Target, an AraC/XylS-type helix-turn-helix domain protein from Niastella: MNKDEPQPEADSANVDLIRSRLNNFMLQQQPFLKPHYKLKDLAEDLQMPLHQLSAFLNKRLGMHFTDYLNQFRIKYCEDLIKNEKPGKINMKDLVAKCGFHNRNTFTTAFKKFTGKTPSDYVRNRLYM

Starting design, a 64-residue minibinder: SEKKRKAEEIFREAKRAIKKAKSKEEMQKIIREAEKKFLKIGLNGMELNQYLIKLYSAVRKKLQ

Predicted complex (target, then binder):
Amino acid sequence: MNKDEPQPEADSANVDLIRSRLNNFMLQQQPFLKPHYKLKDLAEDLQMPLHQLSAFLNKRLGMHFTDYLNQFRIKYCEDLIKNEKPGKINMKDLVAKCGFHNRNTFTTAFKKFTGKTPSDYVRNRLYM
Amino acid sequence: SEKKRKAEEIFREAKRAIKKAKSKEEMQKIIREAEKKFLKIGLNGMELNQYLIKLYSAVRKKLQ
């Protein structure tokens, strides 16, 4: 009948482990490159209940799933731009290669996480 | 800002430590300690996760 709640230190350690598991999975398997990848797909891939994963992202990480997903997509996009010759960068290809459905969502996410539009970001590389 | 300056210092220290680390377990510990430091200075949400993604990426590149 003891219903003692876990210690704050134990809860913090569990959060750290789940965060690490999430981020490592995303970087290792790169599911964010799939344009239709949903929160339920992530829950299935992690073998975690959907509501538990949703609550963890929103309450513990303070992030909506779309923002969490798009952080990885934009990081990947930045790496593609950095590794490519400036004159060879094709925006339509970037949108598709980074898992976005269309340019509007890509541009919005890119500016949100880098502070620059994709065009400005690529242009700044040309004038280094 | 003071918070942004402290965050960059934590990040650079963690990246240097990852470069010197001898095992995956050591690199994971380095990231956990950096996360605690980021939280202590008030980083959260998007800012925190952007730094962590960069650190996890550095670990992945080293293990390749």

The site was mostly helical, spanning the target's Asp16 to Gln28 and Tyr68 to Asn83, with Leu61, Met63 and Phe113 nearby. All structures and outcomes here came from computer prediction, not from experiment. Each variant was built on the current lead and compared with it, and substituted positions are always the binder's.

The first variant changed methionine 46 to asparagine. In helix 3, Met46 lay against the target's Lys112 and Phe113 and made a backbone hydrogen bond to Gln71. The substitution was computed to be unfavorable. Asparagine kept Gln71 and Phe113 but lost Lys112, probably being too short and polar to cover that patch.

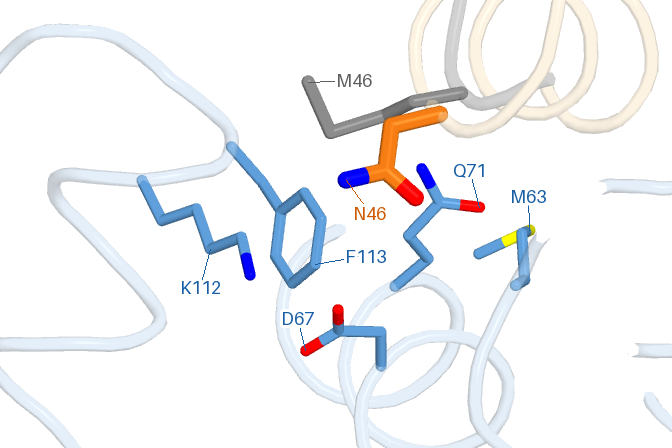
Methionine 46 to asparagine near the target's Gln71, Lys112 and Phe113, with the old side chain gray, the new one orange and target residues blue. Throughout, dashed lines are the polar contacts of just the one model drawn; a bond that most other predictions lack is treated as absent in the text.

Three helix 3 substitutions came together: asparagine 49 to serine, isoleucine 53 to leucine and arginine 60 to phenylalanine. On the target, Asn49 touched Met63 and hydrogen-bonded to Asn23 and Gln71, Ile53 met Gln71, Phe72 and Lys75, and Arg60 met Leu27. Predicted binding was essentially unchanged. The new residues kept those partners except Asn23, while the binder's Met46 lost its backbone bond. Individual effects could have offset one another.

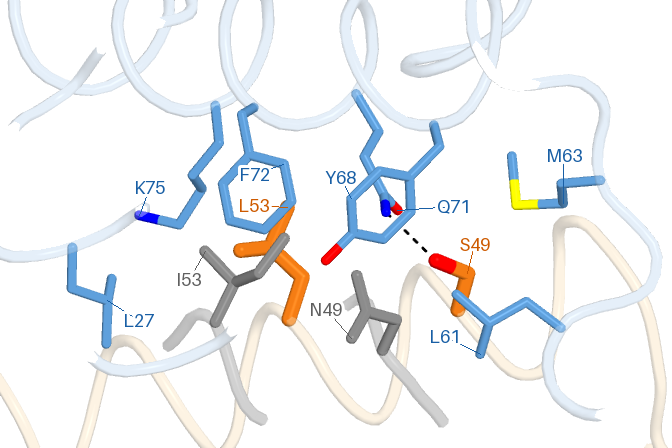
Isoleucine 53 to leucine and asparagine 49 to serine near the target's Met63, Gln71, Phe72 and Lys75.

Glutamine 50 to proline replaced a helix 3 residue that hydrogen-bonded to the backbone of the target's Phe113. The variant was expected to be a weaker binder, and it could not be placed reliably. Proline cannot donate that bond and may also have distorted the helix.

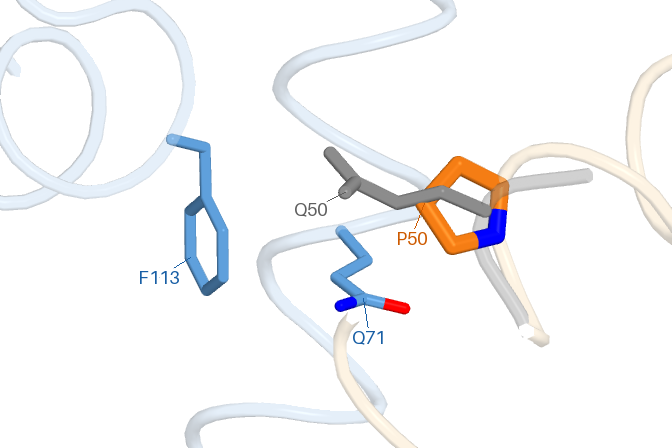
Glutamine 50 to proline near the target's Gln71 and Phe113.

Arginine 32 to asparagine altered a helix 2 position with no consistent target contact. The modelled interface improved, making this the current lead. Asn32 hydrogen-bonded to the target's Asp16 and Arg19, and the binder's Gln28 bonded to Ser20. A short, neutral amide probably sat more comfortably beside the target's Arg19 than another positive charge did.

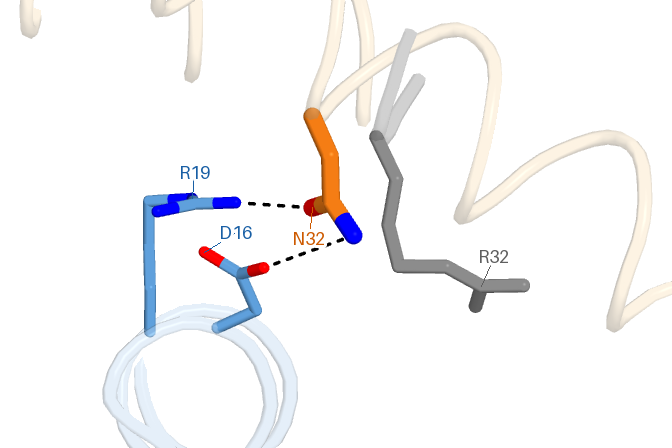
Arginine 32 to asparagine near the target's Asp16 and Arg19.

The next variant combined methionine 46 to isoleucine, serine 57 to arginine and arginine 60 to isoleucine. Met46 touched the target's Met63, Gln71, Lys112 and Phe113, Ser57 grazed Leu27, and Arg60 rested on Leu27 and Gln28. It was predicted to bind far more weakly. No dependable arrangement emerged, and no single substitution could be blamed.

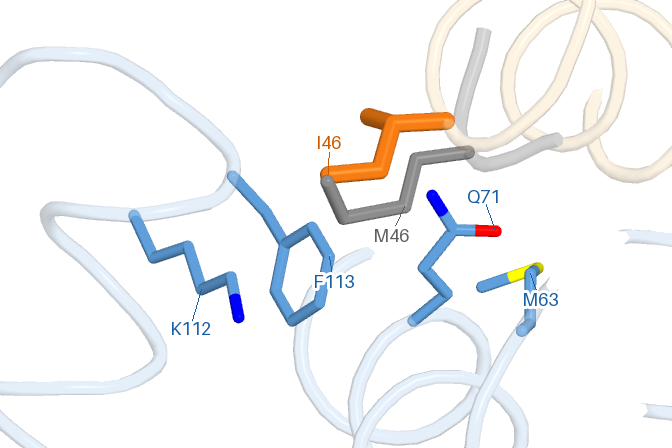
Methionine 46 to isoleucine near the target's Met63, Gln71, Lys112 and Phe113.

Isoleucine 53 to leucine was then tried alone, where Ile53 nestled against the target's Gln71, Phe72 and Lys75. It was expected to hurt badly, and the binder's placement became uncertain. Side-chain shape may matter here, but leucine had been tolerated in the earlier combination, so its cost apparently depended on context.

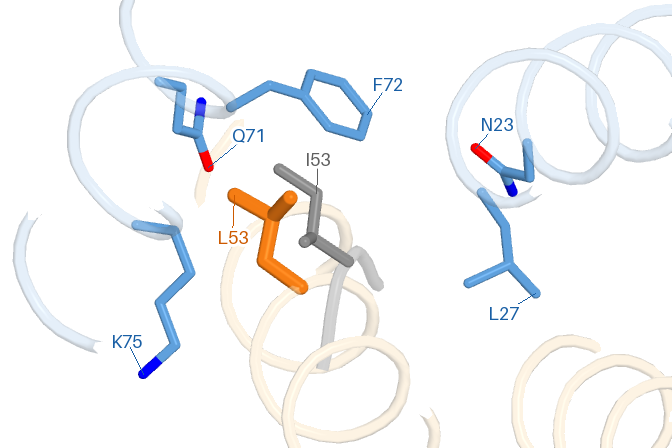
Isoleucine 53 to leucine near the target's Gln71, Phe72 and Lys75.

Asparagine 49 to tyrosine enlarged a residue that touched the target's Met63 and Tyr68 and hydrogen-bonded to Gln71. The modelled interface deteriorated sharply, leaving no trustworthy pose. The ring was probably too big for the space.

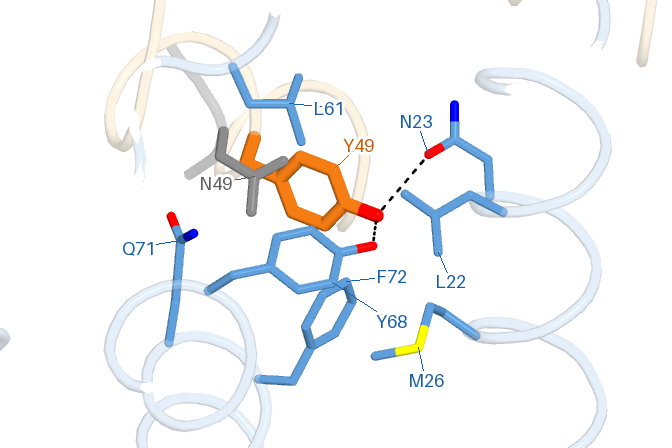
Asparagine 49 to tyrosine near the target's Leu61, Tyr68, Gln71 and Phe72.

Leucine 52 to arginine changed a helix 3 residue lying against the target's Arg19. This was computed to be strongly unfavorable. The complex was too uncertain to read, though replacing a greasy contact with a positive charge beside Arg19 plausibly caused repulsion.

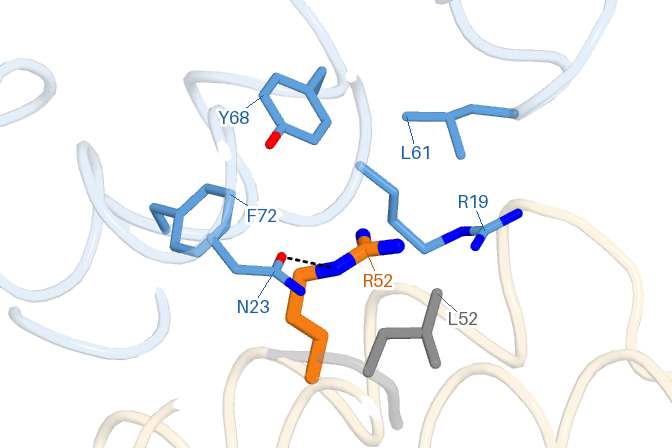
Leucine 52 to arginine near the target's Arg19, Asn23 and Tyr68.

Tyrosine 56 to phenylalanine removed the hydroxyl from a helix 3 ring touching the target's Ser20 and Asn23. The variant was predicted to bind more tightly and became the current lead. The binder shifted, setting Phe56 against the target's Asn23, Leu27 and Phe72. Its Val59 also reached Leu27, while Glu35 and Ser57 gained hydrogen bonds to Asn23 and Asp79, respectively. Without the hydroxyl, the ring presumably settled more easily onto nonpolar surface.

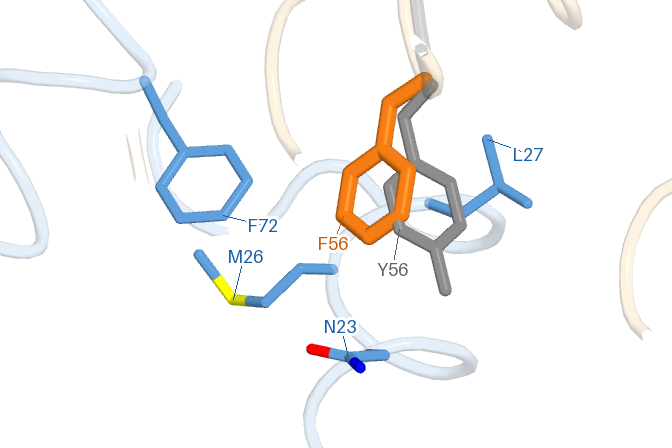
Tyrosine 56 to phenylalanine near the target's Asn23, Met26, Leu27 and Phe72, with the old binder laid onto the new pose.

Asparagine 49 to serine returned on its own, with Asn49 still contacting the target's Met63, Tyr68 and Gln71. A much weaker binder was expected. Serine retained only Met63, and the binder's Met46 lost its backbone bond. Serine seemed too short in this pose, although it had reached Gln71 in the earlier combination.

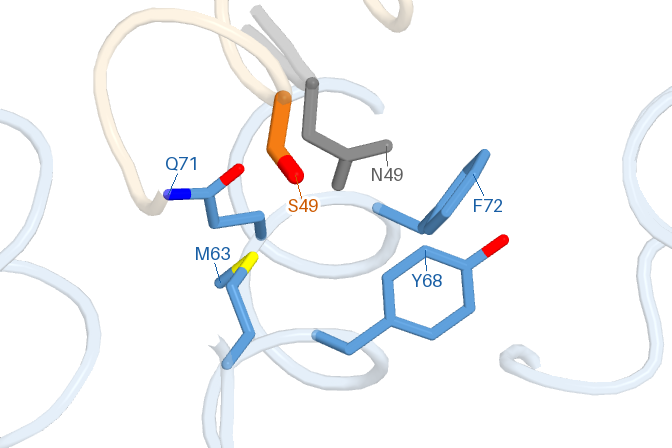
Asparagine 49 to serine near the target's Met63, Tyr68 and Gln71.

Glutamate 35 to aspartate shortened a helix 2 residue that formed a salt bridge with the target's Arg19 and a hydrogen bond with Asn23. The modelled interface improved greatly, and the substitution was carried forward. Aspartate kept both interactions, while the binder's Asn32 gained bonds to Asn23 and Asn24, and Phe56 reached Met26. The shorter acid may have let the helices sit closer.

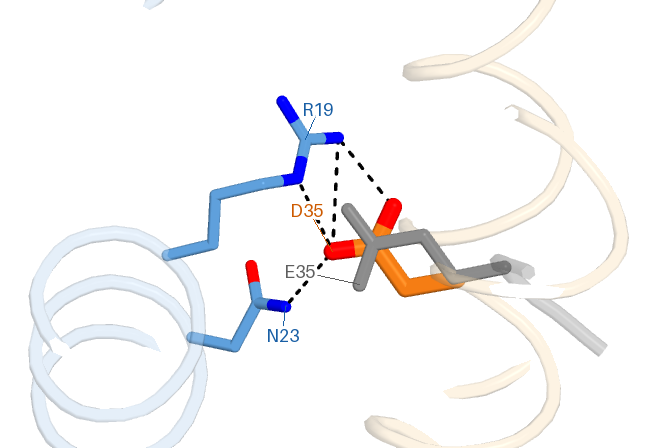
Glutamate 35 to aspartate near the target's Arg19 and Asn23.

Asparagine 49 to leucine replaced the amide that bonded to the target's Gln71 beside Met63 and Tyr68. The computed effect was neutral, so Asn49 stayed. Leucine touched all of these plus Phe72, but the binder's Gly45 and Met46 lost their backbone bonds. Added nonpolar contact probably balanced the lost hydrogen bonding.

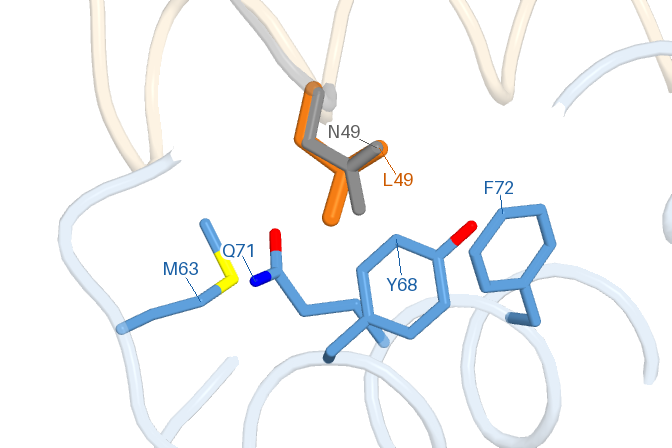
Asparagine 49 to leucine near the target's Met63, Tyr68, Gln71 and Phe72.

Arginine 60 to tyrosine changed a residue that now lay on the target's Tyr76 and formed a salt bridge with Asp79. Predicted binding held about steady, and arginine was retained. Tyrosine instead touched the target's Leu27 and Gln30 and hydrogen-bonded to the backbone of Met26 and Leu27, apparently an even trade.

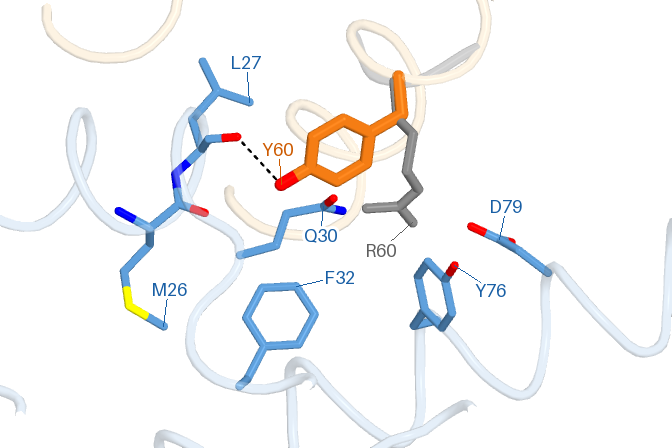
Arginine 60 to tyrosine near the target's Met26, Leu27, Gln30, Tyr76 and Asp79.

Serine 57 to proline took out a hydroxyl bonded to the target's Asp79. It was expected to hurt severely. Proline only brushed Asp79, and the binder's Asn32 and Asp35 lost their bonds to Asn23. Such distant changes suggested that a distorted helix 3 had reseated the binder.

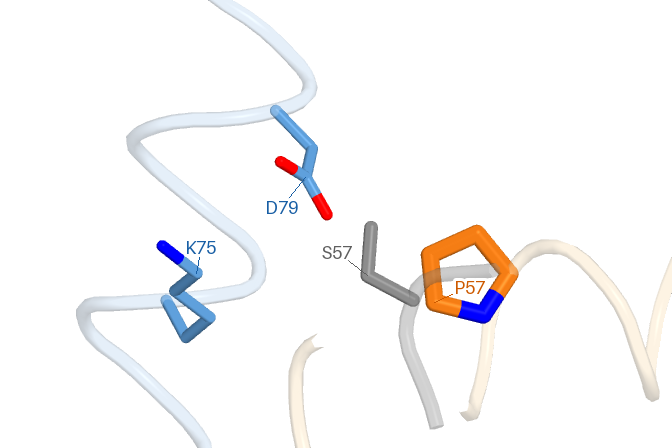
Serine 57 to proline near the target's Lys75 and Asp79.

Glycine 45 to phenylalanine added a ring in the loop before helix 3, where the backbone hydrogen-bonded to that of the target's Leu61. The variant was predicted to bind much more weakly. Phe45 touched the target's Arg19, Arg60 and Leu61, but the backbone bond vanished, the binder's Met46 left Phe113, and Asn49 lost Met63 and its Gln71 bond. The bulk probably pried the loop away.

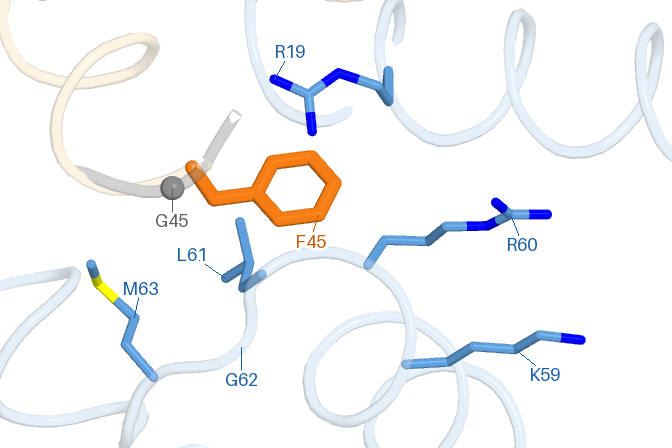
Glycine 45 to phenylalanine near the target's Arg19, Arg60 and Leu61.

Another variant combined lysine 24 to valine and leucine 39 to glutamine in helix 2 with lysine 54 to glutamate in helix 3. Lys24 skimmed the target's Gln28, Leu39 leaned on Arg19, and Lys54 hardly reached Lys75. The set was computed to be favorable and was kept. Val24 and Gln39 had the same partners as before, Glu54 formed a salt bridge with Lys75, and the binder's Gln50 bonded to Gln71. The charge reversal was a plausible contributor, but no substitution was tested separately.

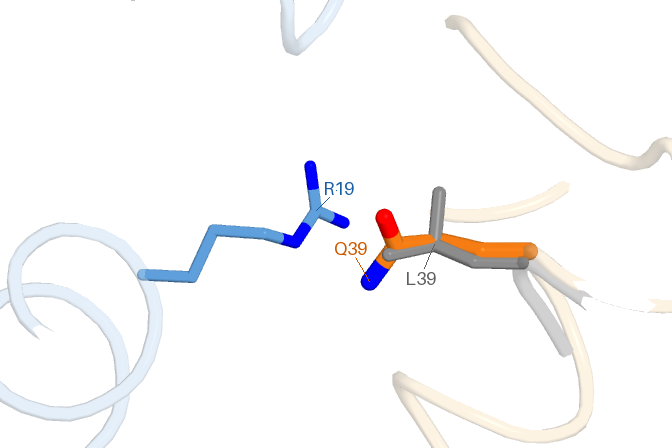
Leucine 39 to glutamine near the target's Arg19.

That variant was the best overall, with a confidently modelled interface and far tighter predicted binding than the start: SEKKRKAEEIFREAKRAIKKAKSVEEMQKIINEADKKFQKIGLNGMELNQYLIELFSAVRKKLQ

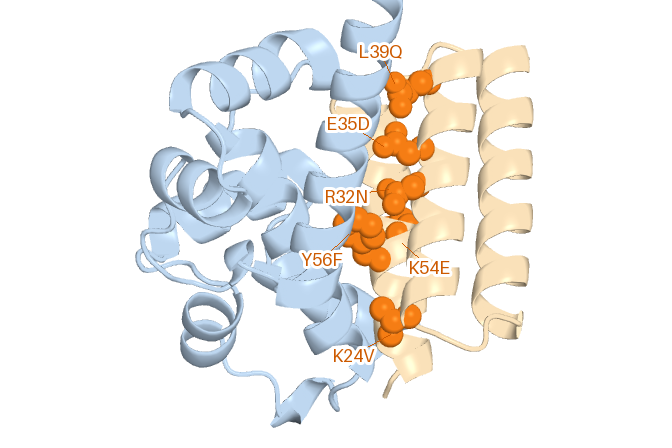
The whole final complex, with the target pale blue, the binder pale orange and side chains that differ from the start as orange spheres.

The predictions favored a nonpolar core on helix 3: Phe56 against the target's Met26, Leu27 and Phe72, Ile53 against Phe72 and Lys75, and Met46 against Met63 and Phe113. Position 49 suited a medium side chain, asparagine or leucine, and Gly45 allowed backbone pairing with the target's Leu61. On helix 2, they favored short polar residues, with Asp35 meeting the target's Arg19 and Asn23, and Asn32 meeting Asn23 and Asn24. Ser57 bonded to the target's Asp79, position 60 accepted arginine or tyrosine, and Glu54 complemented Lys75, though its own benefit was unproven. The predictions argued against proline in helix 3, aromatic bulk at 45 or 49, and positive charge facing the target's Arg19.